Substitutions in a nanobody against a plant protein kinase

The starting design is a nanobody that sits on a helix, neighbouring strand and loops of a non-specific serine/threonine protein kinase from rosids. All structures and binding effects here are computed estimates that await experimental testing.

Target sequence: MFDFTTIIAATNNFSPNSMIGAGGFGPVYKGKLSTGQDIAVKRLSKNSGQGLKEFKSEVELIAKLQHRNLVALLGCCIHKEERILIYEYMPNKSLDLYIFDGKRCTTLPWKNHFHIVRGIARGLLYLHQDSKLRIVHRDLKASNILLDSNLDPKISDFGLARIFRDEEKEEKTRKIVGT

Starting nanobody: QVQLVESGGGLVQAGDSLRLSCAASGRDTDFLTMAWFRQAPGKEREFVAAIFLIIDRTYYADSVRGRFTISKDNAKNTVNLRMNSLKSEDTAIYYCAASHTMMLNPNRTPGYYSYWGQGTQVTVSS

In silico complex, binder last:
């Protein structure tokens, strides 16, 4: 159960030692459930310019998308003014640590680099063409690519993505009605 | 201070339909998941149906799939359960439940939900 009390216990009350990152919309914490399952907990900032509407839009977007190269949302929680997203934990963190941090760059053989590029391409293709929402990720960068235990790439940070509904269909309807 | 109030229960005959409603009132009613559970005499409380309020996604127990429909009415802050083709096995107290959490890997246990109504009796005579 991902109620606020469970999340507090899992992250040791959002301890700084549990923090694994900070994005444009708030800090991210590693948590461990009583079952032993690791999770990533994103705590959205109250003053990030993201309201309840943006939280709902991000949840709706991510929950509709299921692909092996996208970060999986496990759940979410509202507690008073807190907006919390719970994701699968990515133990190998973000791709930028492997490209820009010399202490990790030697652990990625050439086969992994090609595998990672191919996985990113599959995830992007799914977002743009194969999903029902035809999504454009506006801030695709190495820090938005997470690596799982098998070094498989997962695209993250859909809070910056804009949902392009079938705009061509909407434009045709608008031209017919409004002149 | 959250209150969940069920209504619409009653006595019907097998094959009939009923519509249950659950109204949420008080503070902190921004729920992410609402569900119906039922408890027959001498049995444990069992899952019937749930709805994820943000994404309007529904889940059903196998025993009610195709016969029951859960839906939301955002204008009235209510969740409804339309029950068609009722059977005597559907006789139970029906409970509305709610949570401020949403689990995409579904968990159908009562412990998932933090808020509960008082229940409404549904009796299906054969």
């Amino acid at each position: 159960m991902f109620d606020f009390t469970t999340i507090i216990a899992a992250t040791n009350n959002f301890s700084p030692n549990s923090m694994i990152g900070a994005g444009g919309f708030g800090p991210v914490y590693k948590g461990k459930l009583s079952t032993g399952q690791d999770i990533a907990v994103k705590r959205l900032s109250k003053n990030s310019g993201q309201g309840l509407k943006e939280f709902k839009s991000e949840v709706e977007l991510i929950a509709k998308l299921q692909h092996r190269n996208l970060v999986a949302l496990l759940g979410c929680c509202i507690h008073k003014e807190e907006r919390i997203l719970i994701y699968e934990y990515m133990p190998n963190k973000s791709l930028d640590l492997y490209i820009f941090d010399g202490k990790r760059c030697t652990t990625l053989p050439w086969k992994n680099h090609f595998h990672i590029v191919r996985g990113i391409a599959r995830g992007l293709l799914y977002l743009h063409q194969d999903s029902k929402l035809r999504i454009v990720h506006r801030d695709l960068k190495a820090s938005n690519i997470l690596l799982d235990s098998n070094l498989d790439p997962k695209i993250s940070d859909f809070g910056l993505a804009r949902i392009f509904r079938d705009e061509e269909k909407e434009e045709k309807t608008r031209k017919i009605v409004g002149t | 201070q959250v209150q969940l109030v069920e209504s619409g229960g009653g006595l019907v005959q097998a094959g009939d339909s009923l519509r249950l409603s659950c109204a949420a009132s008080g503070r902190d009613t921004d729920f992410l998941t609402m569900a119906w559970f039922r408890q027959a005499p001498g049995k444990e409380r069992e899952f019937v149906a749930a709805i994820f309020l943000i994404i309007d996604r529904t889940y059903y127990a196998d025993s009610v799939r195709g016969r029951f429909t859960i839906s939301k009415d955002n204008a009235k802050n209510t969740v409804n359960l339309r029950m068609n083709s009722l059977k005597s096995e559907d006789t139970a107290i029906y409970y509305c439940a709610a949570s401020h959490t949403m689990m995409l890997n579904p968990n159908r246990t009562p412990g998932y939900y933090s808020y509960w109504g008082q229940g409404t009796q549904v009796t299906v005579s054969s």

Numbering is sequential along each chain, with no antibody scheme. The nanobody's CDR3 runs along the target strand, with His100, Met102 and Leu104 forming backbone hydrogen bonds to target Ile78, Cys76 and Leu74. Beside them, Thr101 and Met103 touch target Phe2. Leu32 in CDR1 rests on the same strand, from Cys76 to Ile78. In CDR2, Ile54 and Ile55 lie against the target helix, and Arg57 hydrogen-bonds to the backbone of its Ala63.

Every substitution is in the nanobody. Each mutant is built from and compared with the reference, the best design so far, which is initially the starting design.

With glycine in place of Asp30, phenylalanine in place of Leu32 and arginine in place of Ile54, the first mutant is predicted to bind much worse. It has no reliable pose. A ring may crowd the strand where Leu32 sat, and arginine brings positive charge to a position touching target Lys56 and Val59.

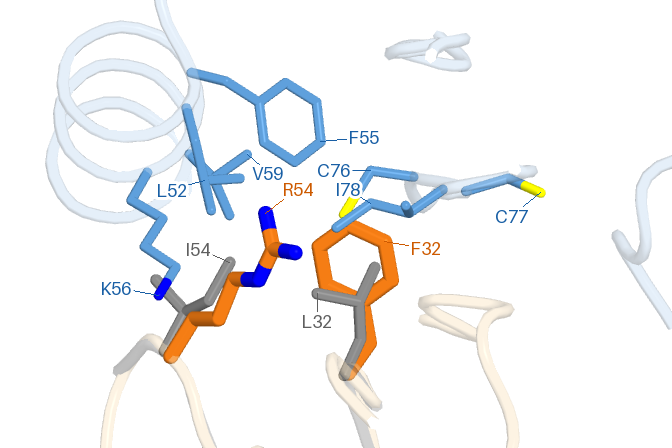
Phe32 and Arg54, overlaid on the reference pose near target Lys56, Val59 and Cys76, with old side chains gray, new ones orange and target residues blue. These views use one predicted model apiece and draw its polar contacts as dashes; a bond that most other predictions lack is treated as absent in the text.

Glutamate in place of Asp30, with leucine in place of both Arg57 and Gly111, gives a far poorer predicted binder. Its placement is uncertain. Asp30 and Gly111 only grazed the target, so the likelier cost is at 57, where leucine cannot supply arginine's side-chain hydrogen bond.

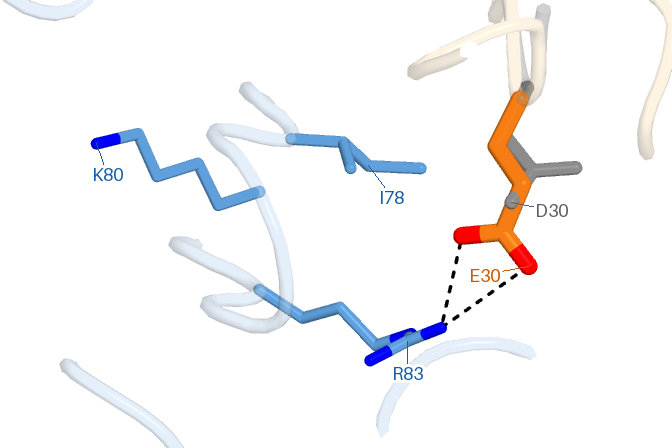
Glutamate in place of Asp30, with target Ile78, Lys80 and Arg83.

The next mutant has arginine in place of Leu32, asparagine in place of Gly111 and serine in place of Tyr113. Predicted binding is much weaker, and no dependable pose emerges. Arginine probably suits the nonpolar patch at target Cys76 to Ile78 poorly, while the other two positions only brushed target Met1.

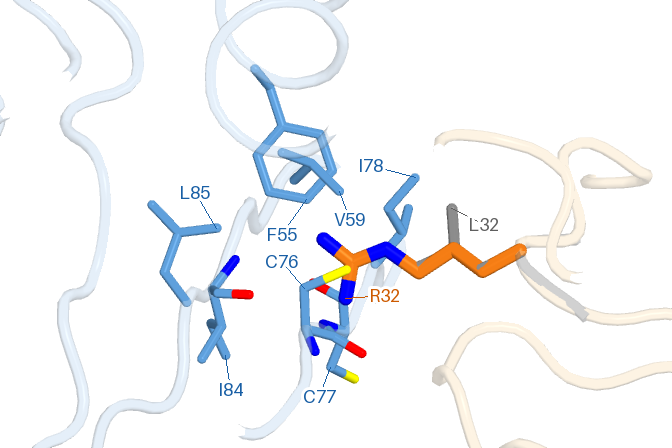
Arg32 overlaid on the reference pose, near target Phe55, Cys76 and Ile78.

Asparagine in place of His100, phenylalanine in place of Tyr112 and threonine in place of Tyr113 make a mutant that is inferior by the score. Asn100 keeps the backbone bond to target Ile78, and Phe112 still grazes target Met1. Only a faint contact at 113 disappears, which explains little.

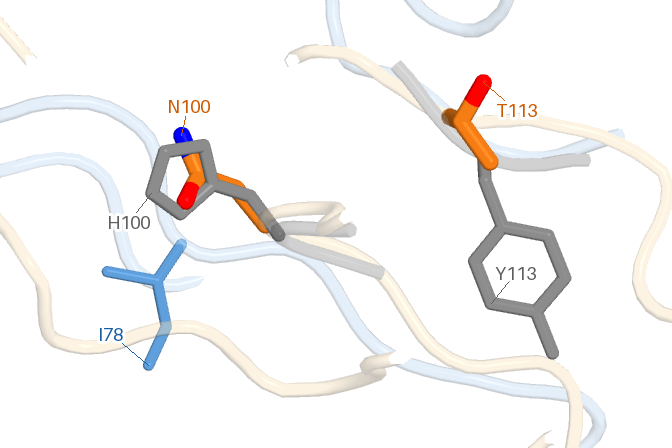
Asn100 and Thr113, with target Ile78.

With leucine in place of Met103, glutamine in place of Leu104 and leucine in place of Gly111, the nanobody is predicted to bind worse. Gln104 gains a hydrogen bond to the backbone of target Leu73 but gives up the Ala63 contact and the backbone pairing with Leu74. Leu103 still touches target Phe2, though Thr101 no longer does. A polar amide may be a poor trade at 104.

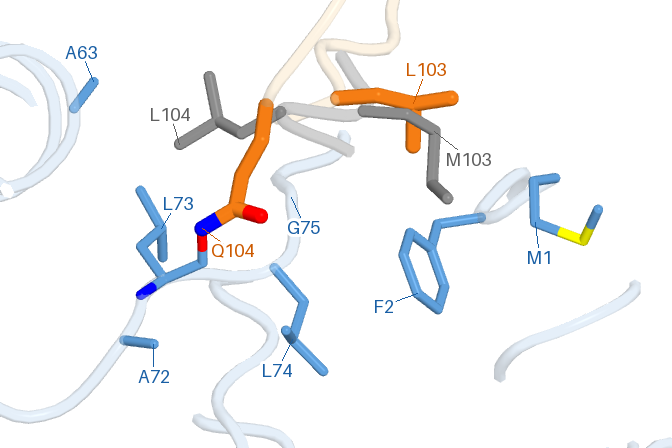
Gln104 and Leu103, with target Phe2, Ala63, Leu73 and Leu74.

Methionine in place of both Asp30 and Tyr112, with tryptophan in place of Ile55, leaves predicted binding far weaker. The model cannot place this mutant with confidence. Ile55 lay against target Glu60 and Ala63, where an indole ring may be too large.

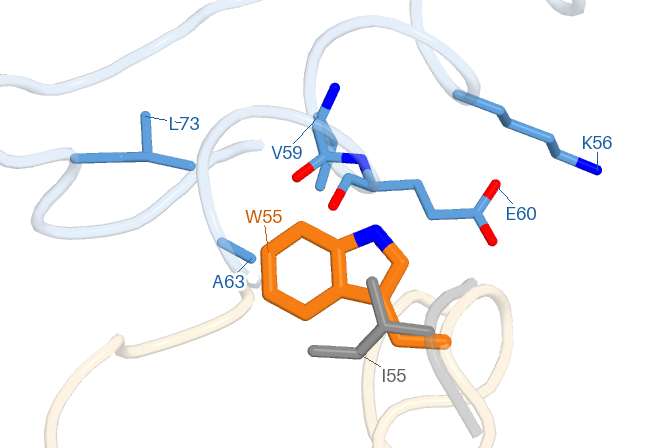
Trp55 overlaid on the reference pose, beside target Glu60 and Ala63.

Serine in place of Thr101, methionine in place of Leu104 and glutamine in place of Asn107 give a better predicted binder. Met104 keeps leucine's contacts and adds packing against target Leu74, perhaps because its flexible chain fits between helix and strand. Ser101 retains only target Cys77, and Gln107 makes no lasting contact. Credit cannot be divided among them, and all three pass into the new reference.

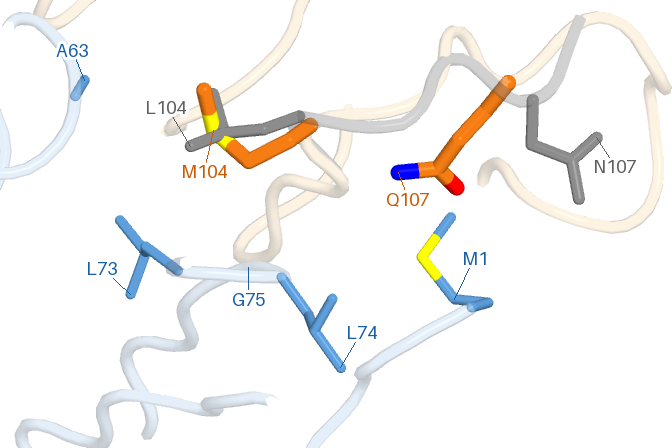
Met104 and Gln107, with target Met1, Ala63, Leu73 and Leu74.

A mutant carrying asparagine in place of Asp30, proline in place of Ile55 and lysine in place of Arg57 is far inferior by the score. Its pose is unresolved. Asp30 had been touching target Leu52, and both CDR2 residues met the helix. Proline may distort that loop, and lysine may not reproduce arginine's bond to target Ala63.

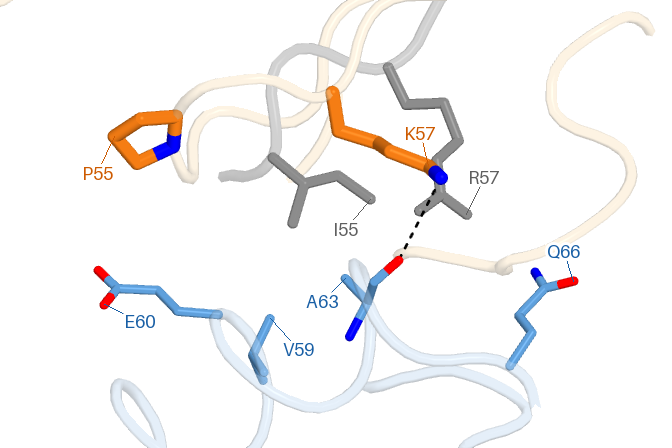
Pro55 and Lys57, with target Glu60, Ala63 and Gln66.

Tryptophan in place of Leu32, tyrosine in place of Arg57 and methionine in place of His100 yield a much poorer predicted binder, with no trustworthy pose. Leu32 fitted against target Phe55 and the strand, so tryptophan plausibly overfills the space. The arginine that bonded to the helix is also gone.

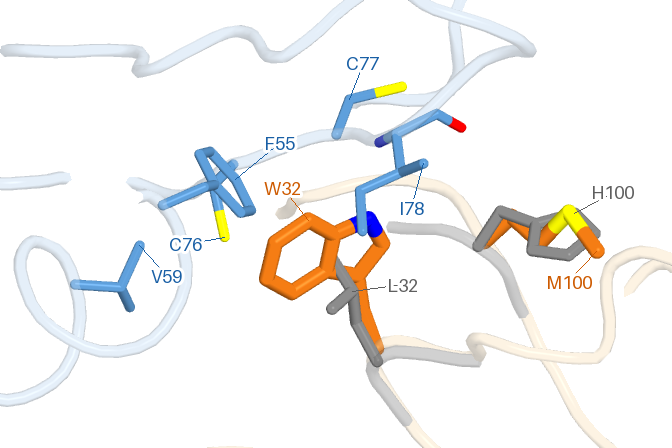
Trp32 and Met100 overlaid on the reference pose, near target Phe55, Cys76 and Ile78.

With leucine in place of Phe52, serine in place of Met103 and valine in place of Tyr112, predicted binding is stronger. Ser103 keeps target Phe2 but releases Met1, which Val112 touches as tyrosine did. Nanobody position 52 has no persistent target contact either way. Met102, itself unchanged, regains a starting contact with target Val59, so the smaller side chains may let CDR3 settle against the helix. This mutant becomes the reference.

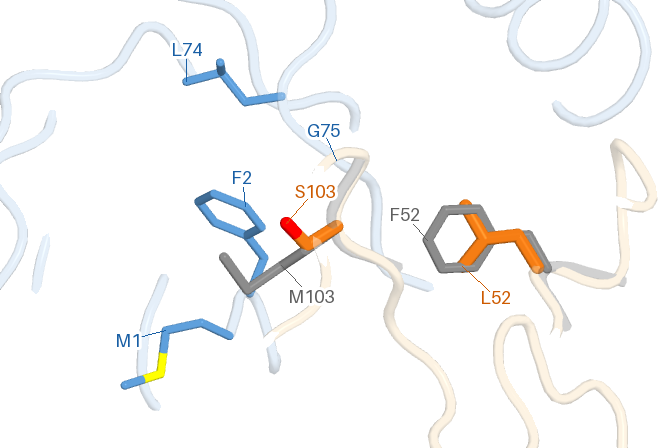
Ser103 and nanobody Leu52, with target Met1, Phe2 and Leu74.

Leucine in place of Ile54, arginine in place of Ser101 and tyrosine in place of Met102 produce a mutant predicted to bind far worse. No convincing pose is found. Met102 bridged target Val59 and Cys76, and a rigid ring there, next to a much longer residue at 101, could disrupt the strand pairing.

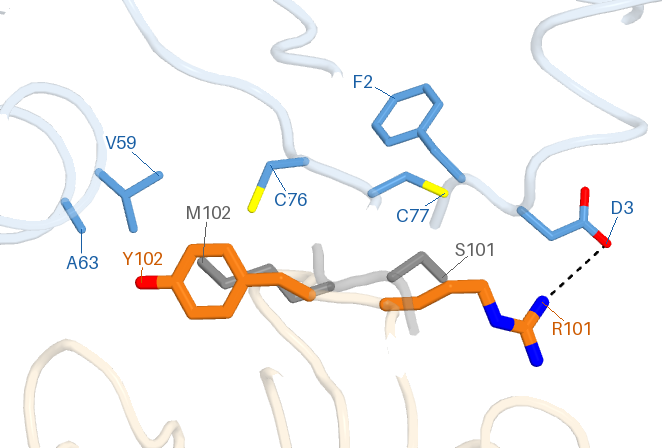
Tyr102 and Arg101, with target Asp3, Val59, Cys76 and Cys77.

Next come tyrosine in place of Leu32 and leucine in place of both Ile55 and Met104. The mutant is a far poorer predicted binder and cannot be positioned reliably. Leucine at 104 was compatible with the starting pose, so suspicion falls on the ring at 32 or the altered branching at 55.

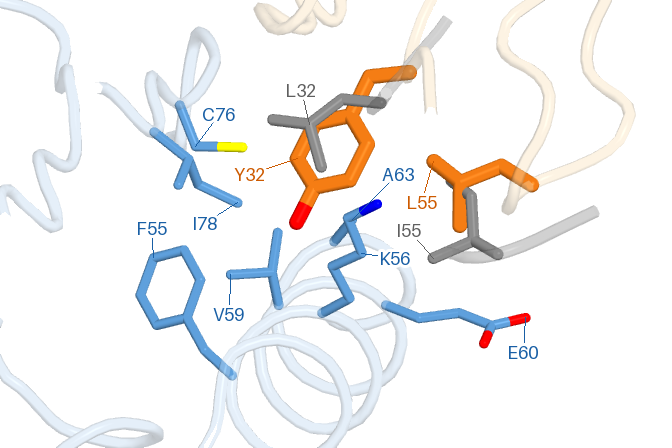
Tyr32 and Leu55, with target Phe55, Glu60, Ala63 and Cys76.

Predicted binding is much weaker with glycine in place of Leu32, threonine in place of Arg57 and methionine in place of His100. Gly32 and Thr57 both lose hold of the target, Met100 lacks the backbone bond to target Ile78, and Ile54 slips off target Glu60. All three CDRs give up contacts, and position 32 appears to need some bulk.

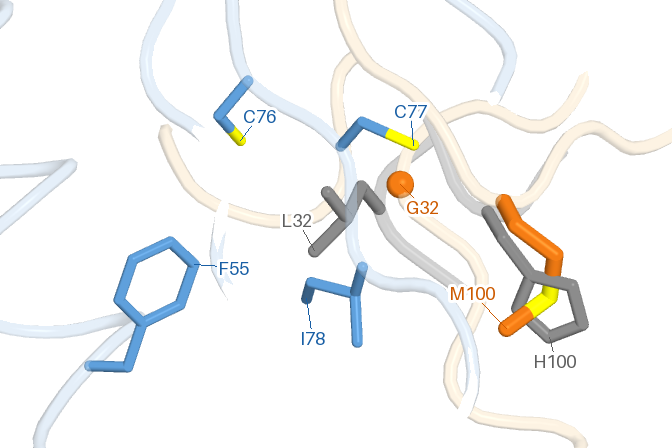
Gly32 and Met100, with target Phe55, Cys76, Cys77 and Ile78.

Lysine in place of Arg57, arginine in place of Ser101 and phenylalanine in place of Gln107 make a mutant far inferior by the score. Arg101 forms a salt bridge with target Asp3, and nanobody Asp30 forms one with target Lys56. However, Lys57 loses the Ala63 bond, Met104 leaves target Leu73, and Phe107 only skims target Met1. The charge pairs, possibly exposed to water, seem not to repay the losses.

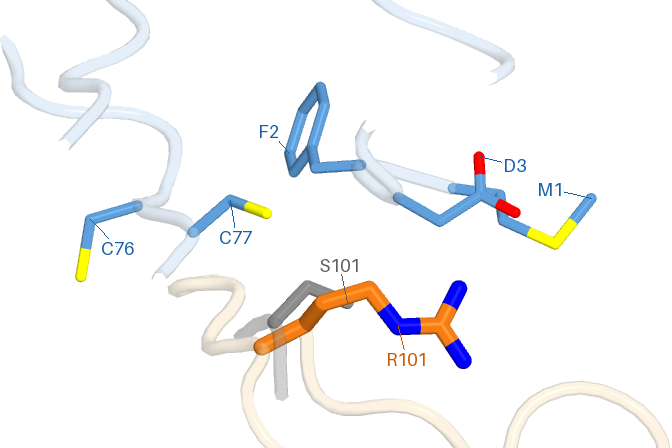
Arg101, with target Phe2, Asp3 and Cys77.

With leucine in place of Ile54, threonine in place of Ser101 and leucine in place of Met104, the mutant is predicted to bind worse. Two of these restore starting residues. Thr101 adds contact with target Asp3, but Leu104 loses packing on target Leu74 and Leu54 loses target Glu60. Those hydrophobic side chains may fit less closely than the ones they replace.

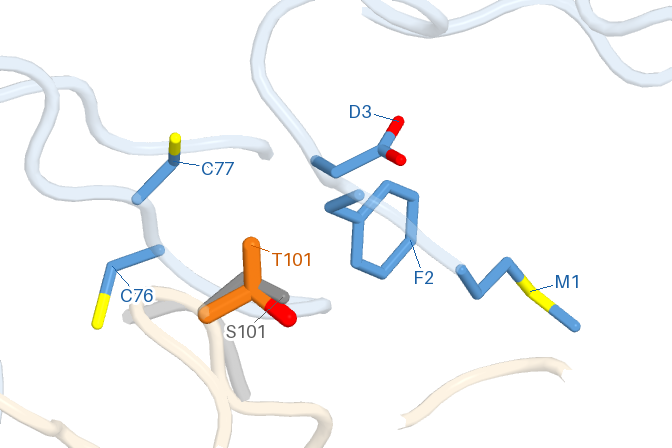
Thr101, with target Phe2, Asp3 and Cys77.

Tryptophan in place of Asp30, valine in place of Ile54 and tyrosine in place of Ser103 give much weaker predicted binding. Trp30 rests on target Leu52 and Tyr103 reaches target Met1, but the shorter Val54 misses target Glu60. Ser101 trades its packing on target Phe2 and Cys77 for a hydrogen bond to the Phe2 backbone, suggesting that the added bulk shifts CDR3.

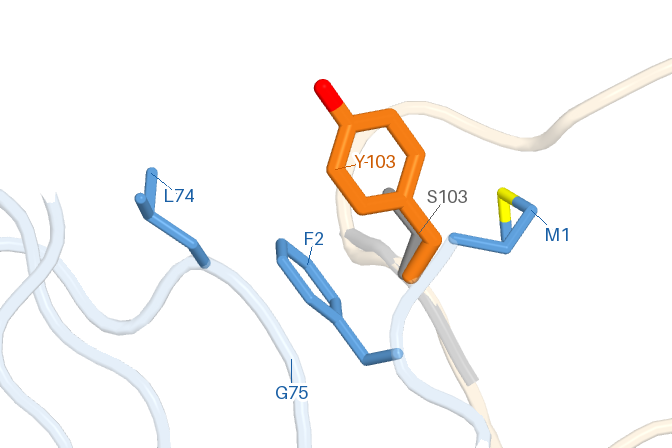
Tyr103, with target Met1, Phe2 and Leu74.

Glycine in place of Asp30, asparagine in place of Ser103 and glutamine in place of Met104 make a poorer predicted binder. Gly30 drops a faint contact with target Leu52, while Asn103 adds target Met1. Gln104 keeps the backbone pairing and bonds to target Leu73, but no longer packs against Leu73 or Leu74. Again, a hydrogen bond seems an inadequate replacement for nonpolar contact here.

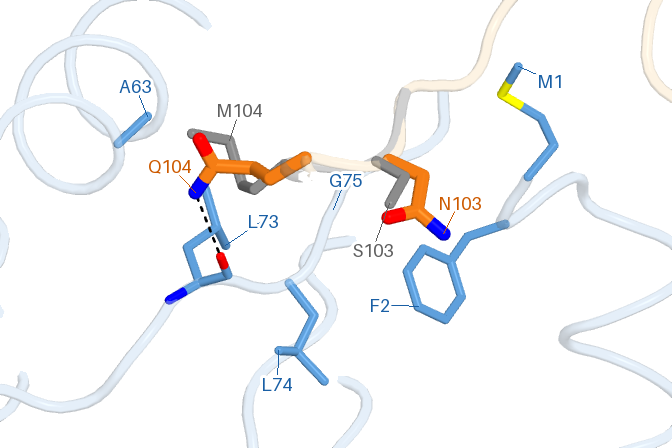
Gln104 and Asn103, with target Phe2, Ala63, Leu73 and Leu74.

A mutant with leucine in place of Ile54, lysine in place of Arg57 and threonine in place of Ser103 is predicted to bind worse. Leu54 loses target Glu60, and Lys57 merely brushes target Gln66 instead of bonding to Ala63. Thr103 adds target Met1 while Ser101 loses target Phe2. Even conservative substitutions appear to loosen the hold on the helix.

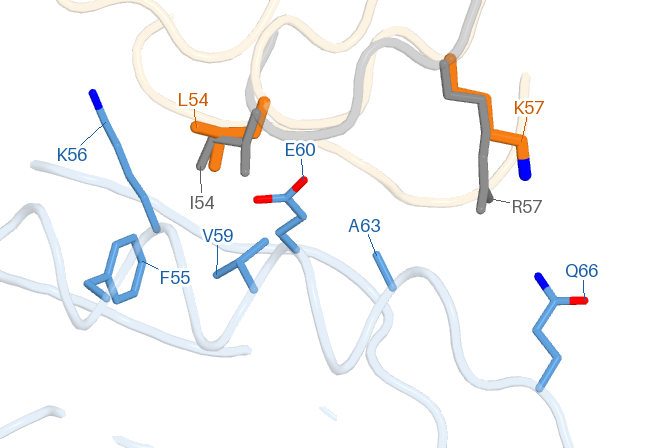
Leu54 and Lys57, with target Val59, Glu60, Ala63 and Gln66.

The best design overall is the standing reference, which carries Leu52, Ser101, Ser103, Met104, Gln107 and Val112. It is predicted to bind much better than the start, with moderate confidence in the modelled interface.

Final nanobody: QVQLVESGGGLVQAGDSLRLSCAASGRDTDFLTMAWFRQAPGKEREFVAAILLIIDRTYYADSVRGRFTISKDNAKNTVNLRMNSLKSEDTAIYYCAASHSMSMNPQRTPGVYSYWGQGTQVTVSS

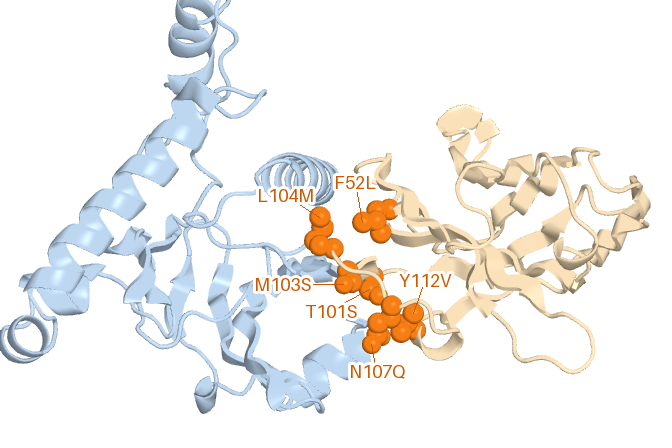
The final complex, with the target pale blue, the nanobody pale orange and side chains that differ from the start as orange spheres.

Because substitutions came in groups, preferences at single positions remain inferences. The predictions favor a CDR3 whose backbone at 100, 102 and 104 pairs with target Ile78, Cys76 and Leu74. They favor flexible, nonpolar methionine at 102 and 104, spanning strand and helix, with small serines at 101 and 103 beside target Phe2. Nanobody position 32 does best with a medium aliphatic side chain, leucine, against the strand. Along the target helix, the preferred residues are isoleucine at 54 and 55 and arginine at 57, bonded to the Ala63 backbone.

The predictions argue against rings, arginine or glycine at 32, glutamine at 104, bulky residues at 101 or 103, and replacing Ile54, Ile55 or Arg57. Extra salt bridges or edge contacts are not favored when they come at the expense of the central packing and hydrogen bonds.